# Changes to a minibinder against a DUF6262 family protein

The target is a DUF6262 family protein from Gammaproteobacteria.

Target sequence: MSNERYITEHVKNKIIKIIDLMVARNEKVTWDKIAQAAGYTRAALSRDEEIKEAYQKAKKGSRILRTDAQKIADLTNEVSKLEDKVKKLNLLKKNYENKYIRWLYNASNSGVSEEILNRPLPDTMKTTKRKKGMN

Starting binder sequence: SEALRRLREALDEAMRGNPPSAEAIRRVIALLREYLERKRAGGVGAEEAESLDRDVDRMFAGASPDEAWNPLADIDDRVDALD

Structure prediction before any mutation:
Amino acid sequence: MSNERYITEHVKNKIIKIIDLMVARNEKVTWDKIAQAAGYTRAALSRDEEIKEAYQKAKKGSRILRTDAQKIADLTNEVSKLEDKVKKLNLLKKNYENKYIRWLYNASNSGVSEEILNRPLPDTMKTTKRKKGMN
Amino acid sequence: SEALRRLREALDEAMRGNPPSAEAIRRVIALLREYLERKRAGGVGAEEAESLDRDVDRMFAGASPDEAWNPLADIDDRVDALD
Repeated sequence: MSNERYITEHVKNKIIKIIDLMVARNEKVTWDKIAQAAGYTRAALSRDEEIKEAYQKAKKGSRILRTDAQKIADLTNEVSKLEDKVKKLNLLKKNYENKYIRWLYNASNSGVSEEILNRPLPDTMKTTKRKKGMN
Repeated sequence: SEALRRLREALDEAMRGNPPSAEAIRRVIALLREYLERKRAGGVGAEEAESLDRDVDRMFAGASPDEAWNPLADIDDRVDALD
């Protein structure tokens, strides 16, 4: 008497399709949302083993999709960070190249030969005291 | 995360029962309270964790074993919302 609205096979298949659609749309799958979308009480839905199985499968699949989405987001962030680092290193390299060209030009104008510029640093400057003392 | 995994396994086991066994329900409740305690200690979601902890006994109150599936599904949904 309280269950005058039984779930037919056709309606059951429609409900299972609703659940599958929630998963495909990456929507949060909850028992209340399924009942609201289907237009049936939770008590009526819980009597059907196939609907309960579809709900549990959908919950498990939804958790897997969210885990994959999080992994993709993390990897995307890591790629972005590495790209930024490469960009900064390329700018630094370009700045050193421009500085080298500028100093070479100014040295040539002041009569400093390339042979003089290629002289090795004295031993007091080859190893910075700052690097040794920082440990 | 280990507490959540154990809770989810217990929920899956209980919800496979027809009806869910009293032992399986007790295990879910015990693991739920353990998970909620850790969630409250972490601060994020603490109010919802307190709310669910208060609701657990009411959710099963007056329910026959045949009706225990719906409260288990509600717990599963509310745990997912906390995560």

All structures here are computed, and every outcome is a prediction from scoring a modeled interface, not a measurement.

## Valine in place of Asp12, serine in place of Asp77

Predicted affinity falls sharply, and the candidate has no reliable pose. Binder Asp12 only grazes target Gln56, whereas Asp77 hydrogen-bonds to the target's Trp31 backbone and Tyr55 and pairs with Lys59. Losing that network is the likelier cause, though the changes are not separated.

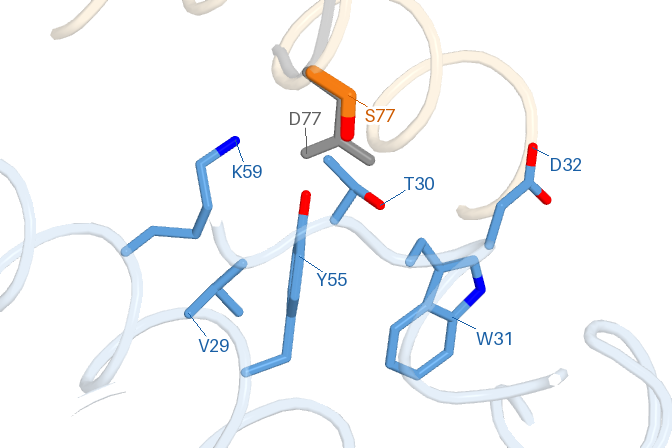
Serine (orange) in place of Asp77 (gray), overlaid on the parent pose, with target Trp31, Tyr55 and Lys59 in blue. Here and below, any dashes link polar atoms that lie close in one sampled model; the text counts only contacts that most of the models share.

## Leucine in place of Ala68, glutamine in place of Asp76

The calculation favors this candidate, which becomes the parent sequence. On binder helix 4, position 76 trades salt bridges with target Lys59 and Arg63 for hydrogen bonds to Tyr55, Gln56 and Arg63. An amide both donates and accepts hydrogen bonds, which may suit this site. Neither residue at 68 makes steady target contact.

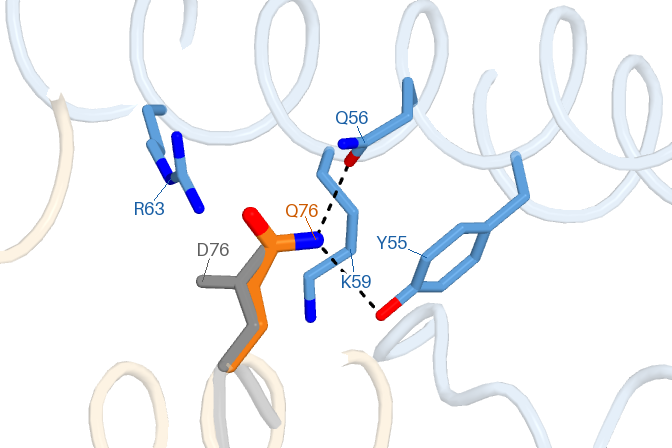
Glutamine in place of Asp76, with target Tyr55, Gln56, Lys59 and Arg63.

## Methionine in place of Asn18

The predicted effect is strongly negative. Asn18, in a binder loop, hydrogen-bonds to target Glu49. The methionine side chain cannot donate that bond, which may be why no dependable pose emerges.

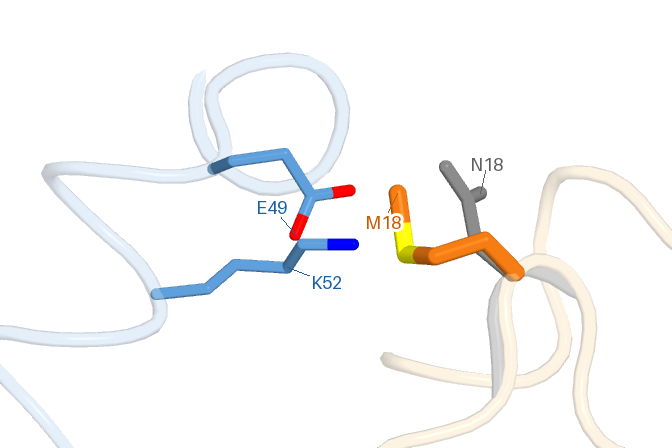
Methionine in place of Asn18, overlaid on the parent pose near target Glu49 and Lys52.

## Serine in place of Leu4, aspartate in place of Gln76

This candidate is inferior by the score. Binder Asp76 regains salt bridges with target Lys59 and Arg63 but gives up glutamine's hydrogen bonds. That again suggests the amide fits better, although position 4, without steady target contact, could act indirectly.

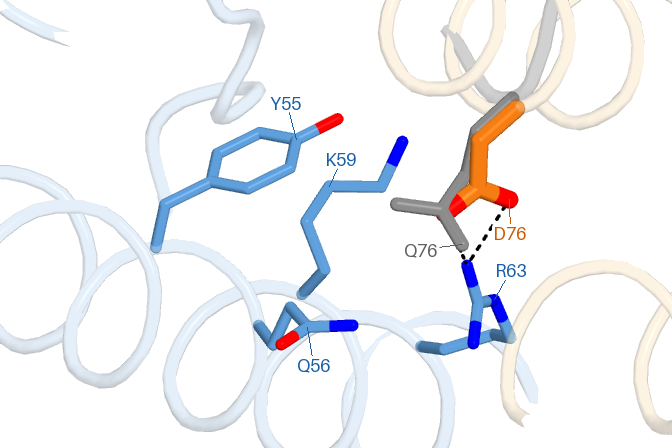
Aspartate in place of Gln76, with target Tyr55, Gln56, Lys59 and Arg63.

## Threonine in place of Asp80

The change is predicted to be very harmful, leaving the binder's placement uncertain. Asp80 forms salt bridges with target Lys59 and Arg63 that neutral threonine cannot, so charge appears to matter here.

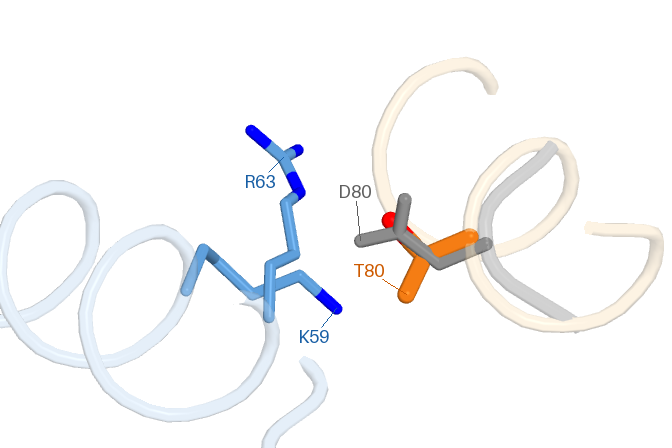
Threonine in place of Asp80, overlaid on the parent pose beside target Lys59 and Arg63.

## Leucine in place of Arg8, methionine in place of Asn18

The calculation strongly disfavors the pair. Binder Leu8 rests against target Arg63 without arginine's like charge, while Met18 touches target Glu49 without the former hydrogen bond. Since Met18 alone is already strongly disfavored, it could mask any benefit from leucine.

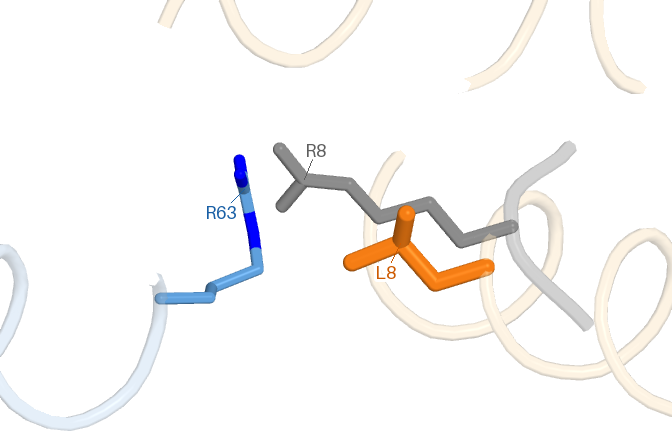
Leucine in place of Arg8, beside target Arg63.

## Tyrosine in place of Arg8, arginine in place of Ser51

Predicted affinity rises, and both changes enter the parent sequence. Tyr8, on binder helix 1, keeps the contact with target Arg63 and presumably relieves repulsion between two arginines. Position 51 has no steady target contact before or after. Elsewhere, binder Asp83 gains a salt bridge with target Arg66.

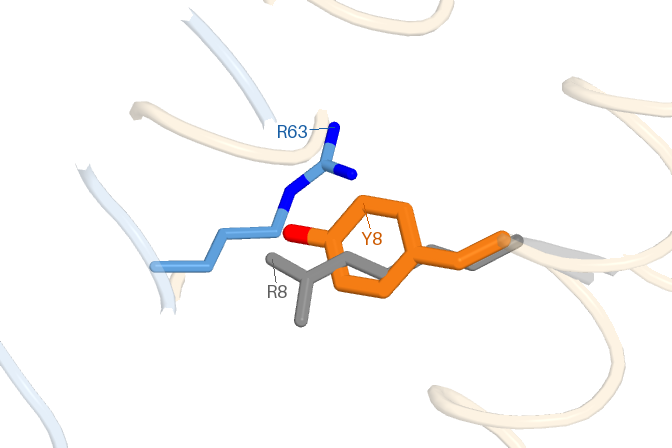
Tyrosine in place of Arg8, beside target Arg63.

## Histidine in place of Met15, glutamine in place of Asn70

By the score, this candidate is far inferior, and its pose is unresolved. Binder Met15 lies against target Gln56, and Asn70 hydrogen-bonds to target Trp31 while resting on Arg42. A longer amide may misalign that bond, but the more polar histidine could also be responsible.

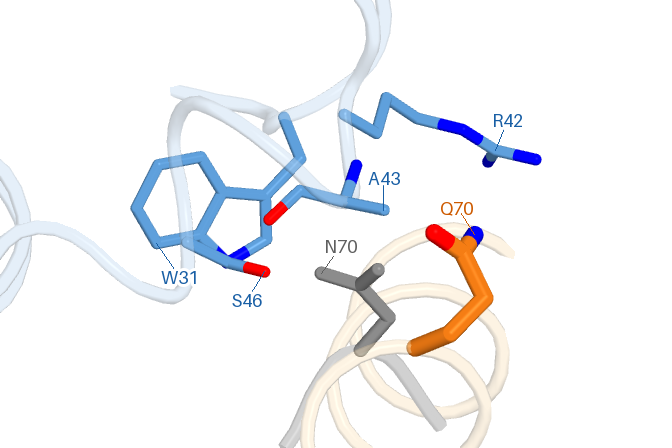
Glutamine in place of Asn70, with target Trp31, Arg42 and Ser46.

## Leucine in place of Trp69

Predicted affinity falls steeply. Binder Trp69 nestles against target Trp31, Lys52 and Tyr55. Leucine yields no convincing pose, probably because it cannot cover the same surface as a broad aromatic ring.

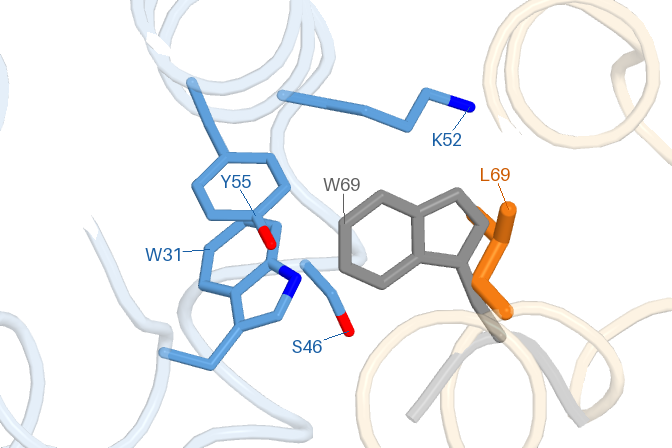
Leucine in place of Trp69, with target Trp31, Lys52 and Tyr55.

## Threonine in place of Asp77, asparagine in place of Ala81

Together these have a large negative predicted effect, with no reliable pose. Binder Ala81 merely brushes target Lys28, so the likelier cause is losing the Asp77 carboxylate, which links target Trp31, Tyr55 and Lys59.

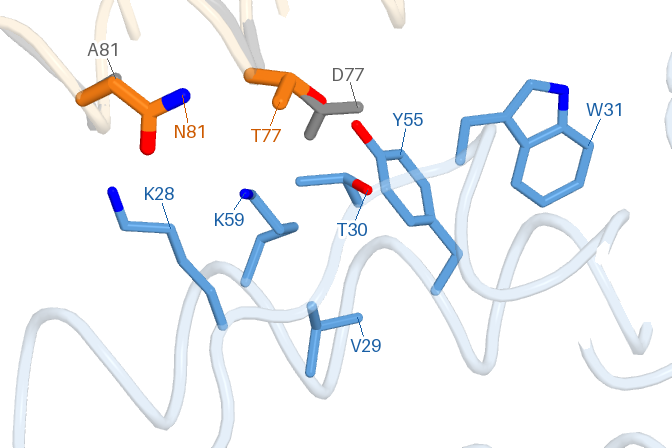
Threonine in place of Asp77 and asparagine in place of Ala81, overlaid on the parent pose near target Lys28, Trp31, Tyr55 and Lys59.

## Glutamine in place of Asp74

The change is predicted to be harmless but brings no gain, so it is not kept. Binder Asp74 pairs with target Arg42 yet sits near target Asp32, whereas glutamine only skims Arg42. Lost attraction and relieved repulsion may cancel.

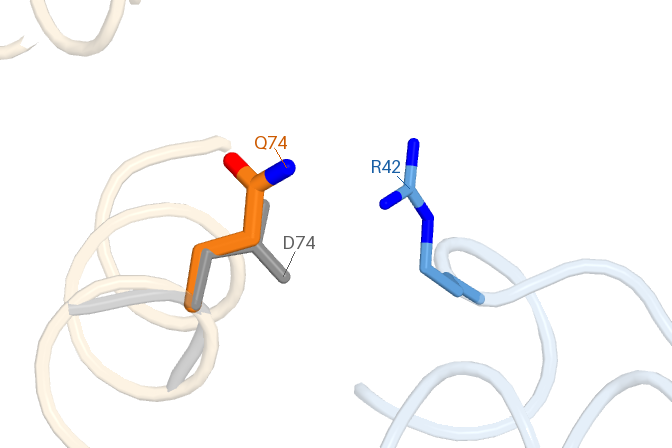
Glutamine in place of Asp74, beside target Arg42.

## Arginine in place of Gln76

This candidate is heavily disfavored by the calculation and cannot be placed with confidence. Binder Gln76 hydrogen-bonds to target Tyr55, Gln56 and Arg63. Arginine adds bulk and positive charge beside target Lys59 and Arg63, which probably repel it.

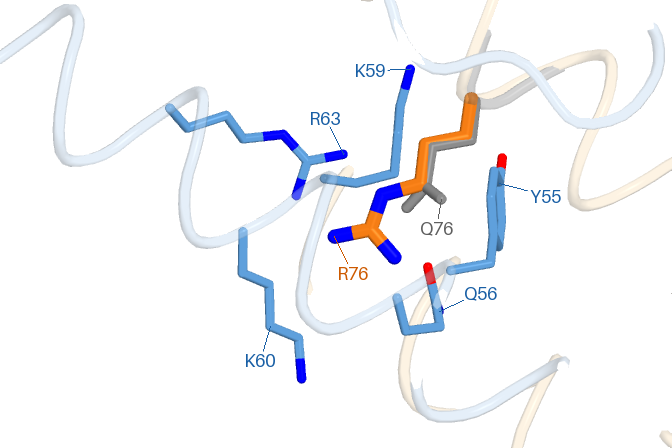
Arginine in place of Gln76, overlaid on the parent pose with target Tyr55, Gln56, Lys59 and Arg63.

## Serine in place of Asp74, glutamate in place of Asp77

Predicted affinity falls a long way, and no firm pose remains. Binder position 74 tolerates glutamine, which points suspicion at 77. Glutamate keeps the charge but may be too long for the bond to the target's Trp31 backbone, although serine is not tested alone.

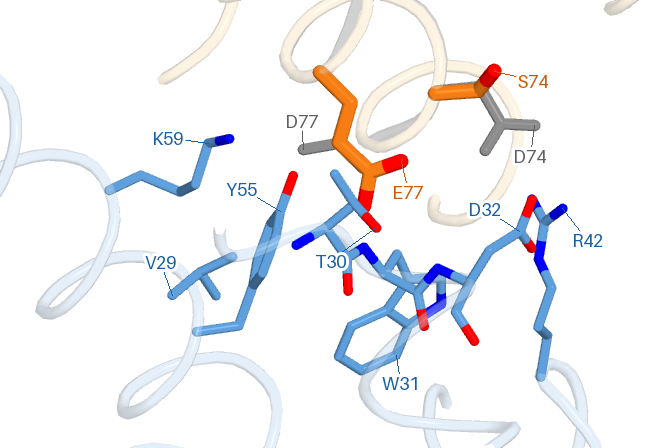
Serine in place of Asp74 and glutamate in place of Asp77, overlaid on the parent pose with target Trp31, Arg42, Tyr55 and Lys59.

## Phenylalanine in place of Asn70, glutamate in place of Gln76

The pair is predicted to be very harmful and gives no trustworthy pose. Phenylalanine cannot reproduce the hydrogen bond from binder Asn70 to target Trp31. Glutamate lacks the donor group that Gln76 offers near target Tyr55 and Gln56. Either loss could explain the result.

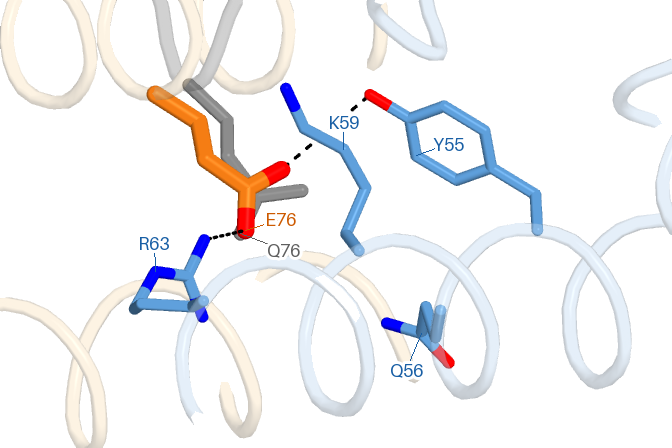
Glutamate in place of Gln76, with target Tyr55, Gln56, Lys59 and Arg63.

## Arginine in place of Tyr8

The predicted effect of this reversal is negative. Both side chains lean on target Arg63, but arginine restores the like charge. With binder Arg51 retained, this candidate isolates the advantage of Tyr8.

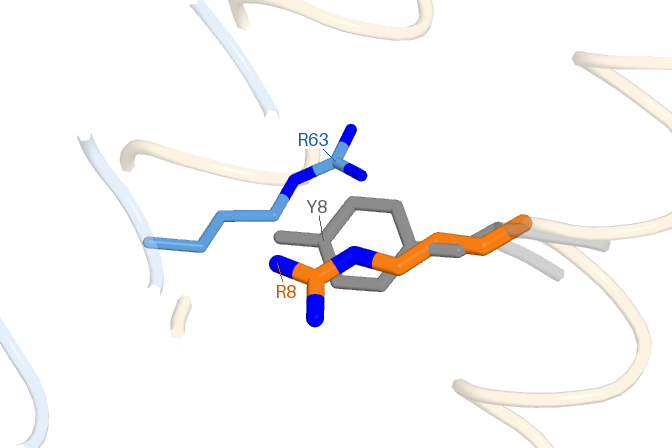
Arginine in place of Tyr8, beside target Arg63.

## Arginine in place of Tyr8, phenylalanine in place of Trp69

The calculation disfavors this candidate. Binder Arg8 again meets target Arg63, which may account for the decline. Phe69 keeps tryptophan's contacts with target Trp31, Lys52 and Tyr55 and adds Ser46, suggesting that another aromatic ring is tolerated better than leucine.

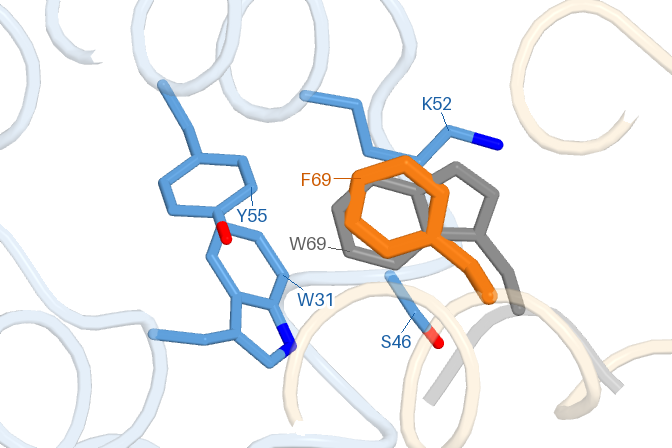
Phenylalanine in place of Trp69, with target Trp31, Ser46, Lys52 and Tyr55.

## Serine in place of Asp83

This candidate is superior by the score and becomes the parent sequence. The binder's terminal Asp83 has a salt bridge and a backbone hydrogen bond with target Arg66, while serine makes no lasting contact. The contacts do not explain the gain.

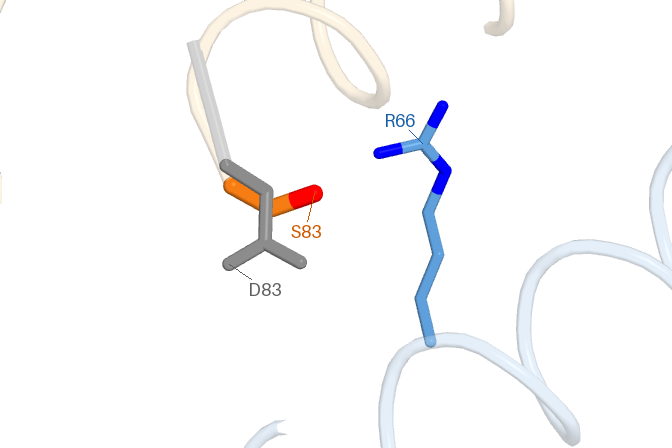
Serine in place of Asp83, with target Arg66.

## The final design and what the predictions favor

Best binder sequence: SEALRRLYEALDEAMRGNPPSAEAIRRVIALLREYLERKRAGGVGAEEAERLDRDVDRMFAGASPDELWNPLADIQDRVDALS

This design carries Tyr8, Arg51, Leu68, Gln76 and Ser83. Its interface is modeled with confidence, and its predicted affinity is far above that of the start.

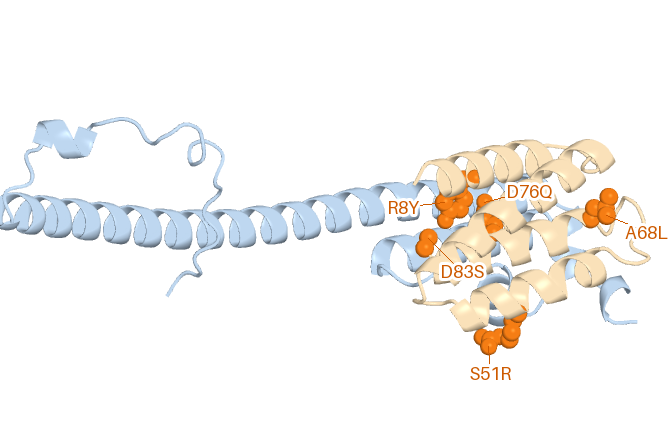
The final complex, with the target pale blue, the binder pale orange and side chains that differ from the start as orange spheres.

The predictions favor a binder whose helix 4 covers target Trp31 and Tyr55 and engages the basic pair Lys59 and Arg63. On that helix they favor a large aromatic residue at 69, neutral glutamine at 76 and aspartate at 80. Asp77 and Asn70 also appear important, though that evidence comes only from paired changes. Position 74 can do without its charge.

Elsewhere on the binder, the calculation prefers tyrosine to arginine at 8, asparagine to methionine at 18, and serine to aspartate at 83. It argues against placing positive charge beside target Lys59 and Arg63, replacing the ring at 69 with a smaller aliphatic group, or assuming that every salt bridge helps.